User: The target is gibberellin-regulated protein 7 from Arabidopsis thaliana. Its site combines helical residues with loops, including the C-terminal stretch.

Target sequence: TISDAFGSGAVAPAPQSKDGPALEKWCGQKCEGRCKEAGMKDRCLKYCGICCKDCQCVPSGTYGNKHECACYRDKLSSKGTPKCP

Starting 93-residue minibinder: MTRLEELKTSKKVLKKLLKKLKKGKVPLKVWEMAENQLDDKQQFELWDFITENFVDPDTDEESIGVSEEDQQKLFIKMFKARIKQLEEEIAAQ

In silico complex, binder last:
Amino acid sequence: TISDAFGSGAVAPAPQSKDGPALEKWCGQKCEGRCKEAGMKDRCLKYCGICCKDCQCVPSGTYGNKHECACYRDKLSSKGTPKCP
Amino acid sequence: MTRLEELKTSKKVLKKLLKKLKKGKVPLKVWEMAENQLDDKQQFELWDFITENFVDPDTDEESIGVSEEDQQKLFIKMFKARIKQLEEEIAAQ
Repeated sequence: TISDAFGSGAVAPAPQSKDGPALEKWCGQKCEGRCKEAGMKDRCLKYCGICCKDCQCVPSGTYGNKHECACYRDKLSSKGTPKCP
Repeated sequence: MTRLEELKTSKKVLKKLLKKLKKGKVPLKVWEMAENQLDDKQQFELWDFITENFVDPDTDEESIGVSEEDQQKLFIKMFKARIKQLEEEIAAQ
């Protein structure tokens, strides 16, 4: 299957399966990098995780590059501010 | 850019945008202006401060309809708070 091909250690795209644990693991890894510079890392990871699971995408780098993930870029908090780091 | 310069330029931008908010400029347009005038690091620091102090990720708010007036007041409050924090950090340099 596609999952077997990605088990070789190469950089993989976001999981395509409906298996929530695989997506959560992938998002955790991406969000660790995204939130590297956060003052309150746990909070950053929570927001990034929520956005990643919804969008299956996290912009590259520790900040910026949100054009890479329109879903991630455009999510708003309940207060109307950008939700995702 | 030195850390002091980063803080001072961020404060300068936000003070100009706060004036626009107080005159009624649409909050989402002002946020867009902040994103265009702050570099990526300064934008992230603004986001980090706002989410720490004004937003709770564990709260599911199914009713997201905030009146335009309430959103205006909130953005003014948020920008004032970040400016105050920046002033405190500048003084600590």

How are the variants judged?

Advisor: Each is built from the incumbent, the best design so far, and compared with it. All structures and outcomes here are computed, and none is measured.

User: Trial 1 changes binder Trp31 to Phe, Asp48 to Asn and Gln71 to Trp. What happens?

Advisor: On the target, Trp31 touches Pro82, Asp48 bonds to Gly39 and Arg43, and Gln71 grazes Lys79 and Gly80. Predicted affinity is lower. No reliable pose emerges, so contacts cannot explain why.

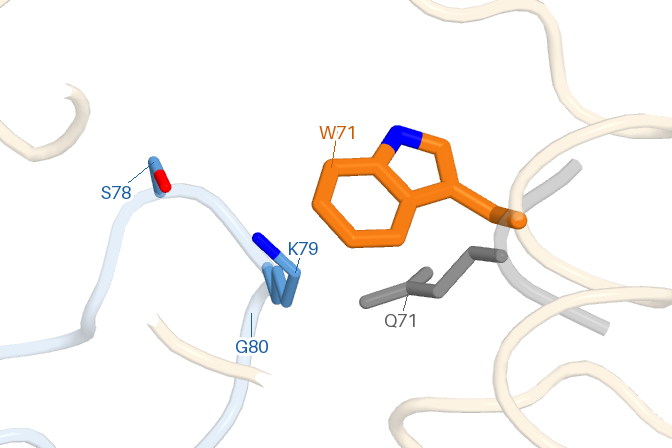
Gln71 to Trp near target Lys79 and Gly80, with the old side chain gray, the new orange and target residues blue. In every panel, a dashed line is a polar contact in that particular model; only those that persist from model to model count as bonds in the text.

User: Trial 2: Val26 to Asp and Phe44 to His?

Advisor: Val26 has no stable contact, while Phe44 rests against target Ala38, Cys44 and Tyr63. Predicted affinity is far higher, making this the incumbent. His44 hydrogen-bonds to the backbone of target Arg34 and Thr62, which may help, although Asp26 could contribute without a contact.

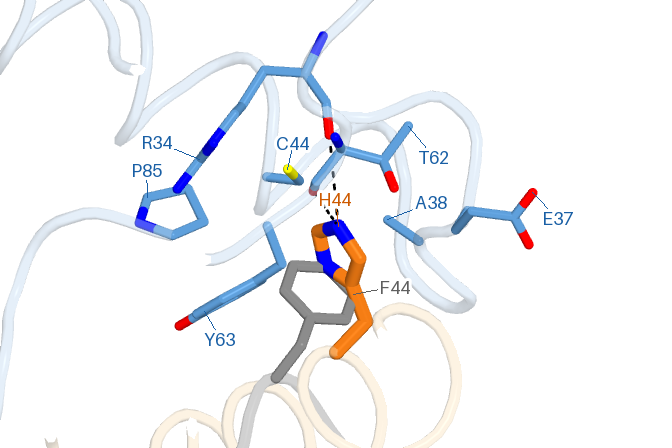
Phe44 to His among target Arg34, Thr62 and Tyr63.

User: Trial 3: Glu62 to His and Gln71 to Val?

Advisor: Glu62 forms a salt bridge with target Lys75, and Gln71 bonds to target Gly80's backbone. The pair is predicted to diminish binding greatly. His62 reaches target Leu76, but that probably cannot replace the lost bridge and a hydrogen bond that valine's side chain cannot make.

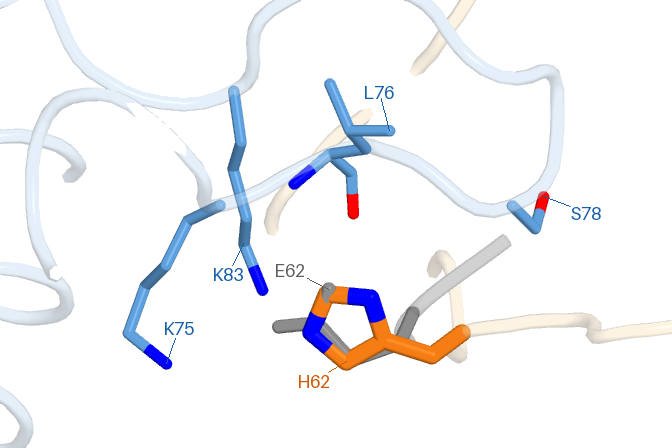
Glu62 to His near target Lys75 and Leu76.

User: Trial 4: His44 to Phe and Met78 to Ile?

Advisor: His44 holds its two backbone bonds, and Met78 lies against target Thr81. This variant is inferior by the score. Phe44 packs without those bonds and the shorter Ile78 hardly reaches Thr81, so either could be responsible.

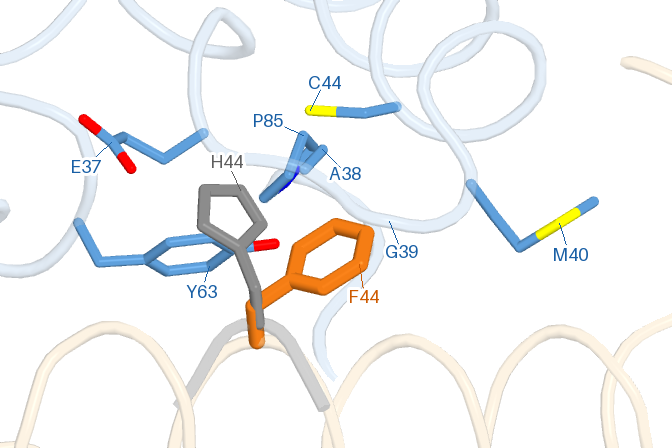
His44 to Phe among target Ala38, Met40 and Tyr63.

User: What about His44 to Phe alone, in trial 5?

Advisor: Again His44 starts bonded to target Arg34 and Thr62. Predicted affinity is lower. Phe44 touches target Ala38, Cys44, Tyr63 and Pro85, suggesting that in this background a polar ring suits the exposed backbone better.

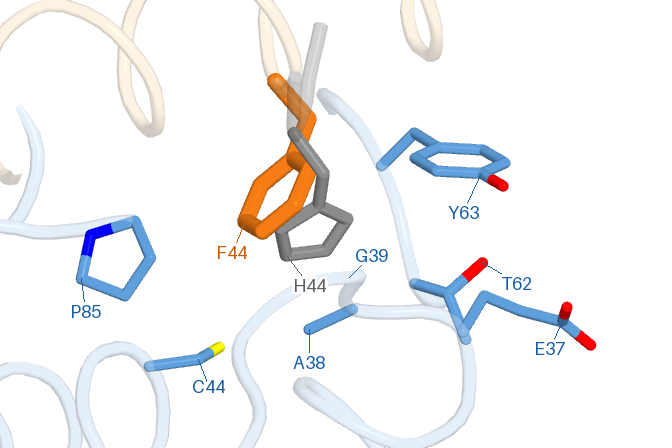
His44 to Phe beside target Cys44, Tyr63 and Pro85.

User: Trial 6: Asp40 to Arg, Glu61 to Gly and Glu62 to Asp?

Advisor: On the target, Asp40 bonds to Thr62 and Tyr63, Glu61 to Ser78, and Glu62 to Lys75. The result is far inferior by the score. Arg40 pairs with target Glu37, Asp62 pairs with target Lys83, and Gly61 keeps the Ser78 backbone bond. Losing Asp40's hydrogen bonds may matter, but no change is isolated.

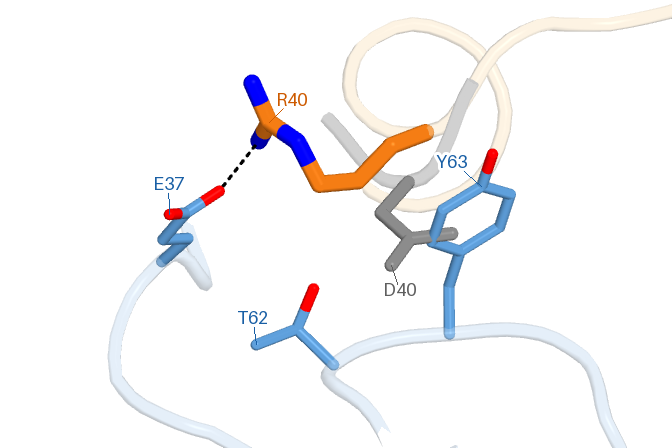
Asp40 to Arg near target Glu37, Thr62 and Tyr63.

User: Trial 7: Gln43 to Met, His44 to Phe and Glu61 to Gly?

Advisor: Gln43 and His44 both touch target Tyr63, and Glu61 shares a backbone bond with target Ser78. Together the changes are predicted to boost binding, and all carry forward. Met43 and Phe44 contact Tyr63, Gly61 only brushes the target, and binder Asp48 gains a bridge to target Arg43. Since Phe44 alone loses, methionine's nonpolar surface or glycine's flexibility probably compensates.

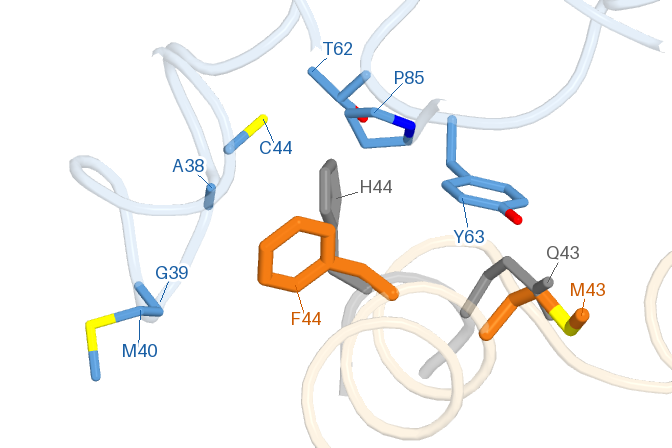
His44 to Phe and Gln43 to Met around target Ala38, Cys44 and Tyr63.

User: Trial 8: Asp40 to Thr, Thr59 to Asp and Ser63 to Gln?

Advisor: Asp40 touches target Tyr63, Ser63 touches target Leu76, and Thr59 has no steady partner. Predicted affinity is lower. Thr40 and Gln63 keep those partners and Asp59 bonds to target Ser78, but binder Phe44 leaves Tyr63, possibly outweighing the gain.

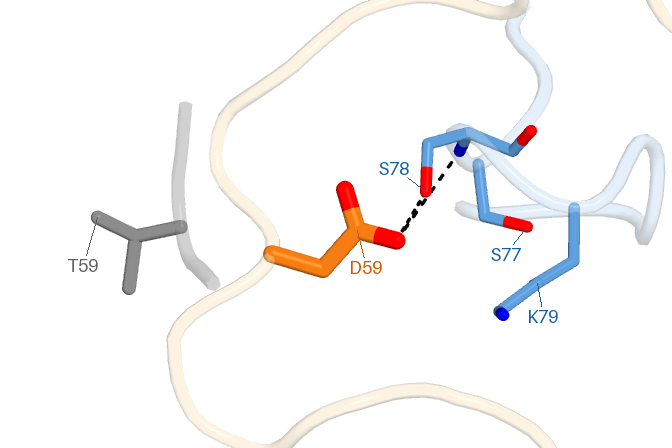
Thr59 to Asp near target Ser78, with the old binder laid onto the new pose.

User: Trial 9: Val55 to Ser and Leu74 to Tyr?

Advisor: These sit against target Ser77 and Lys79, respectively. The changes are predicted to diminish binding. Tyr74 still meets Lys79, while Ser55 makes only glancing contact, so lost nonpolar packing is one possible cause.

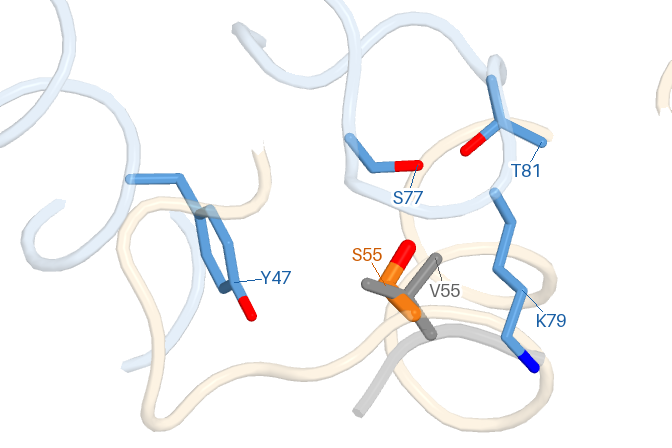
Val55 to Ser near target Tyr47 and Ser77.

User: Trial 10: Glu62 to Asp?

Advisor: Glu62 now just skims target Ser77 and Ser78. Predicted affinity is slightly higher, and this becomes the incumbent. Asp62 also makes little contact, but binder Asp56 gains bridges to target Arg43 and Lys46 and a hydrogen bond to target Tyr47. The benefit may come indirectly, through the loop's shape.

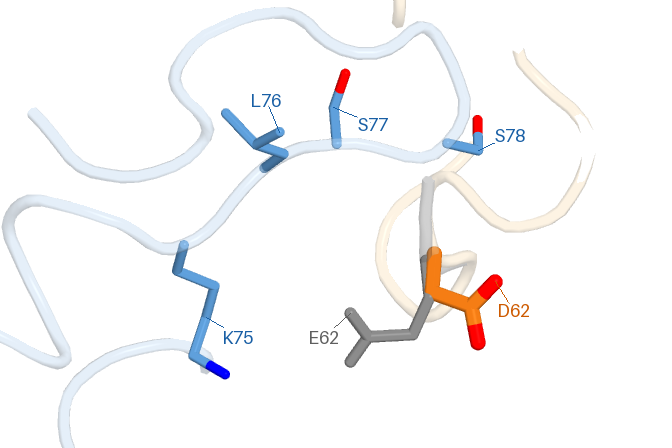
Glu62 to Asp beside target Leu76, Ser77 and Ser78.

User: Trial 11: Thr9 to Ser and Asp48 to Glu?

Advisor: Thr9 has no stable contact, whereas Asp48 touches target Met40 and bridges to target Arg43. Predicted affinity is far lower. Ser9 stays off the interface, and Glu48 bonds to the backbone of target Gly39 and Met40. Its extra carbon plausibly carries the charge away from Arg43.

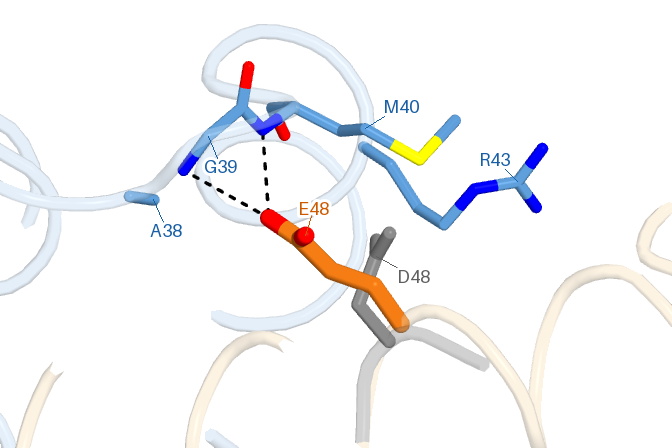
Asp48 to Glu near target Gly39, Met40 and Arg43.

User: Trial 12: Glu6 to Met, Gln71 to Met and Phe75 to Tyr?

Advisor: Glu6 lacks a steady partner, Gln71 bonds to target Gly80, and Phe75 touches target Thr81. By the score, the variant is inferior. Met71 merely rests on Gly80 while Tyr75 takes over the hydrogen bond. The pose shifts and binder Met43 leaves target Tyr63, which may explain the loss.

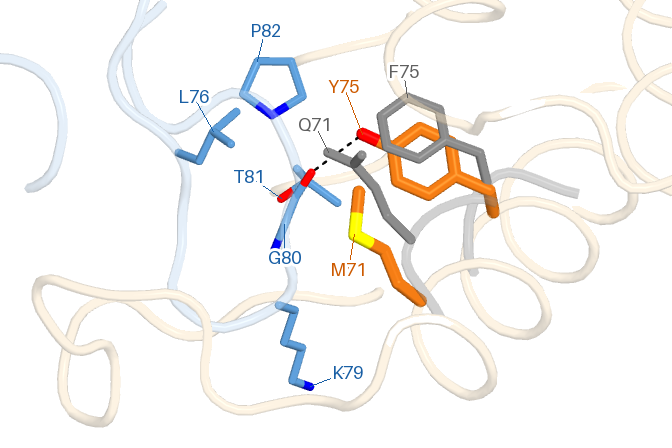
Phe75 to Tyr and Gln71 to Met beside target Gly80 and Thr81.

User: Trial 13: Asp40 to Tyr, Trp47 to Met and Asp48 to Ile?

Advisor: On the target, Asp40 touches Tyr63, Asp48 pairs with Arg43, and Trp47 nestles between a helix and the C-terminus, bonding to Pro82 and Lys83. The changes are predicted to diminish binding sharply. There is no trustworthy pose, though removing both the large ring and the bridge is a likely cause.

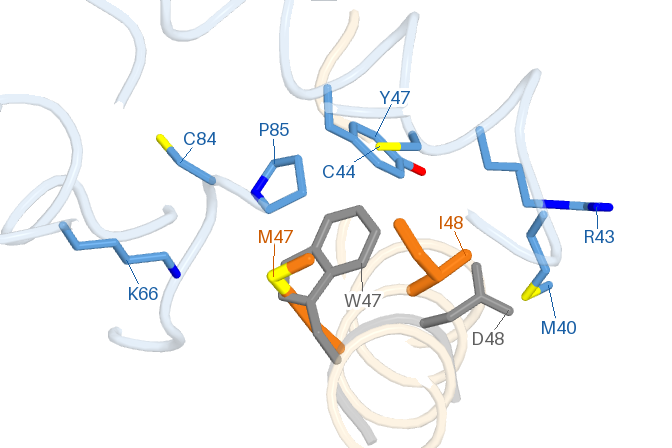
Trp47 to Met and Asp48 to Ile near target Arg43, Tyr47 and Pro85.

User: Trial 14: Thr59 to Asp, Asp60 to Lys and Met78 to Ile?

Advisor: On the target, Thr59 meets Lys46 and Ile50, Asp60 grazes Lys83, and Met78 touches Thr81. Predicted affinity is about unchanged, so the incumbent stays. Asp59 bonds to target Ser78 and Lys83, while Lys60 and Ile78 make scant contact. Gains and losses may cancel.

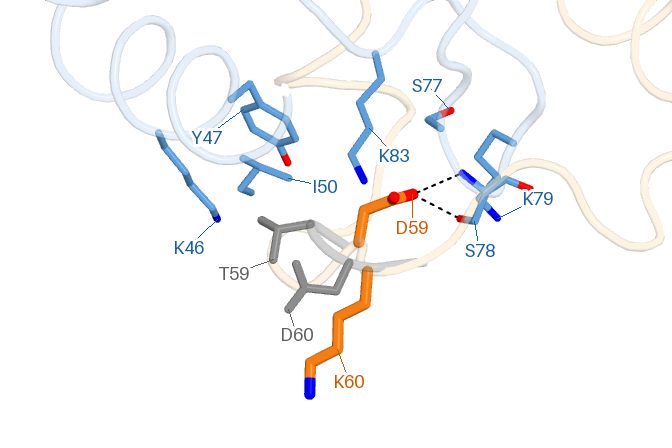
Thr59 to Asp and Asp60 to Lys near target Lys46, Ser78 and Lys83.

User: Trial 15: Val66 to Tyr?

Advisor: Val66 leans on target Lys79. Tyrosine is inferior by the score. It adds contacts with target Leu76 and Gly80, but binder Asp56 loses both salt bridges, suggesting that the bulk displaces the binder's loop.

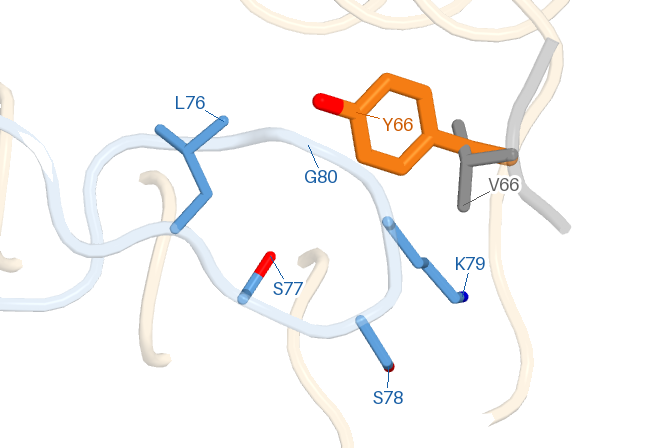
Val66 to Tyr beside target Leu76, Lys79 and Gly80.

User: Trial 16: Asp48 to Glu, Thr59 to Asp and Phe75 to Tyr?

Advisor: Their target partners include Arg43, Lys46 and Thr81, respectively. Predicted affinity is lower. Asp59 bonds to target Tyr47 and Ser78, and Tyr75 to target Gly80. Glu48 again trades the Arg43 bridge for backbone bonds, probably a poor exchange.

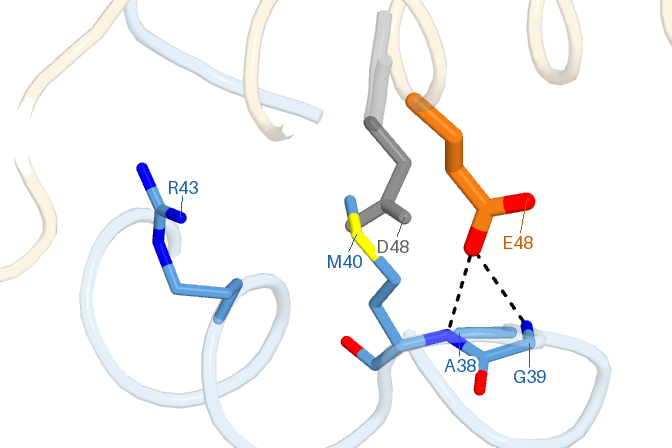
Asp48 to Glu beside target Gly39, Met40 and Arg43.

User: Trial 17: Val66 to Asp?

Advisor: The valine rests against target Lys79. Replacing it is predicted to diminish binding greatly. The pose moves, and Asp66 only skims target Ser78, forming no bridge to Lys79. A compact nonpolar group seems to suit this spot better than a charge.

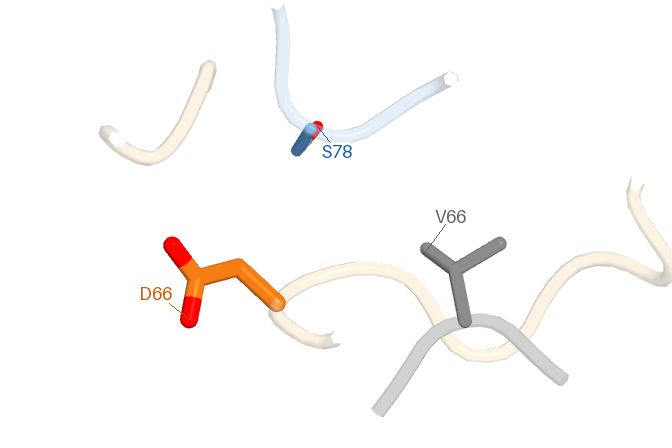
Val66 to Asp near target Ser78, with the old binder laid onto the new pose.

User: Trial 18: Gly61 to Asp?

Advisor: Gly61's backbone hydrogen-bonds to target Lys83. Predicted affinity is far lower. Asp61 loses that bond and just brushes target Ser78, while binder Asp56 loses its bridge to target Arg43. Glycine may allow a loop shape that side chains hinder.

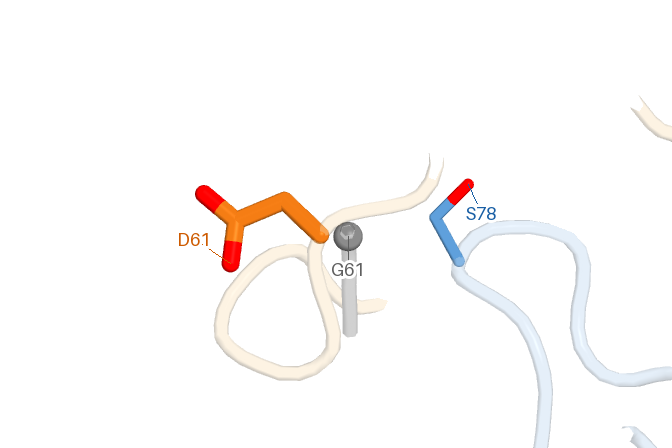
Gly61 to Asp near target Ser78.

User: Trial 19: Glu35 to Asp and Met43 to Trp?

Advisor: Both touch target Tyr63, and Glu35 also bridges to target Lys66. The pair is far inferior by the score. Asp35 bonds to target Gly64 instead, Trp43 meets target Pro85, and binder Trp47 loses both bonds to the target backbone. The acid may be too short, or the new ring may crowd Trp47.

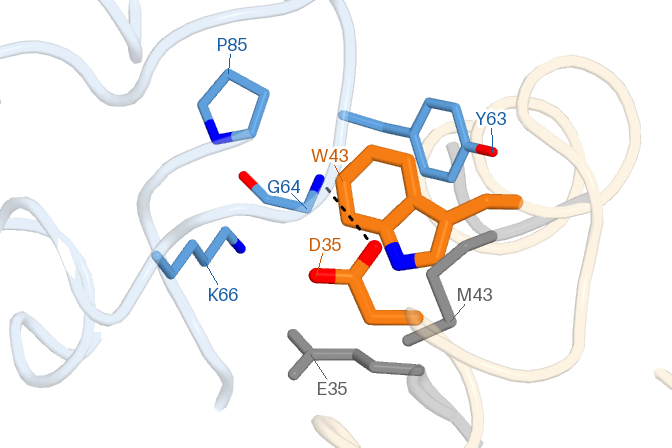
Glu35 to Asp and Met43 to Trp near target Tyr63, Lys66 and Pro85.

User: Which design is best overall?

Advisor: The trial 10 design, whose predicted affinity is far higher than the start's and whose interface is confidently modelled. It carries Val26 to Asp, Gln43 to Met, Glu61 to Gly and Glu62 to Asp.

Its sequence: MTRLEELKTSKKVLKKLLKKLKKGKDPLKVWEMAENQLDDKQMFELWDFITENFVDPDTDGDSIGVSEEDQQKLFIKMFKARIKQLEEEIAAQ

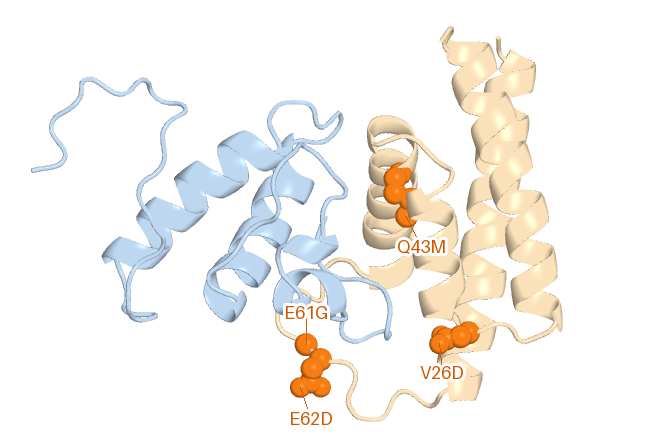
The final complex, with the target pale blue, the binder pale orange and side chains that differ from the start as orange spheres.

User: What does this target want from a binder?

Advisor: The predictions favor a central helix with Trp47 against the target's C-terminus, Met43 and Phe44 against target Tyr63, and a short acid, Asp48, at target Arg43. Binder Glu35 reaches target Lys66, while Gln71, Phe75 and Met78 meet target Gly80 and Thr81. Most of this rests on contacts and grouped changes, and histidine beats phenylalanine at binder position 44 in the only direct comparison.

In the binder's loop, single changes favor flexible Gly61, compact nonpolar Val66 and, slightly, Asp62, with Asp56 facing target Arg43 and Lys46. The predictions argue against aspartate at 61, bulk or negative charge at 66, and combinations that lengthen or neutralize Asp48 or disturb Trp47.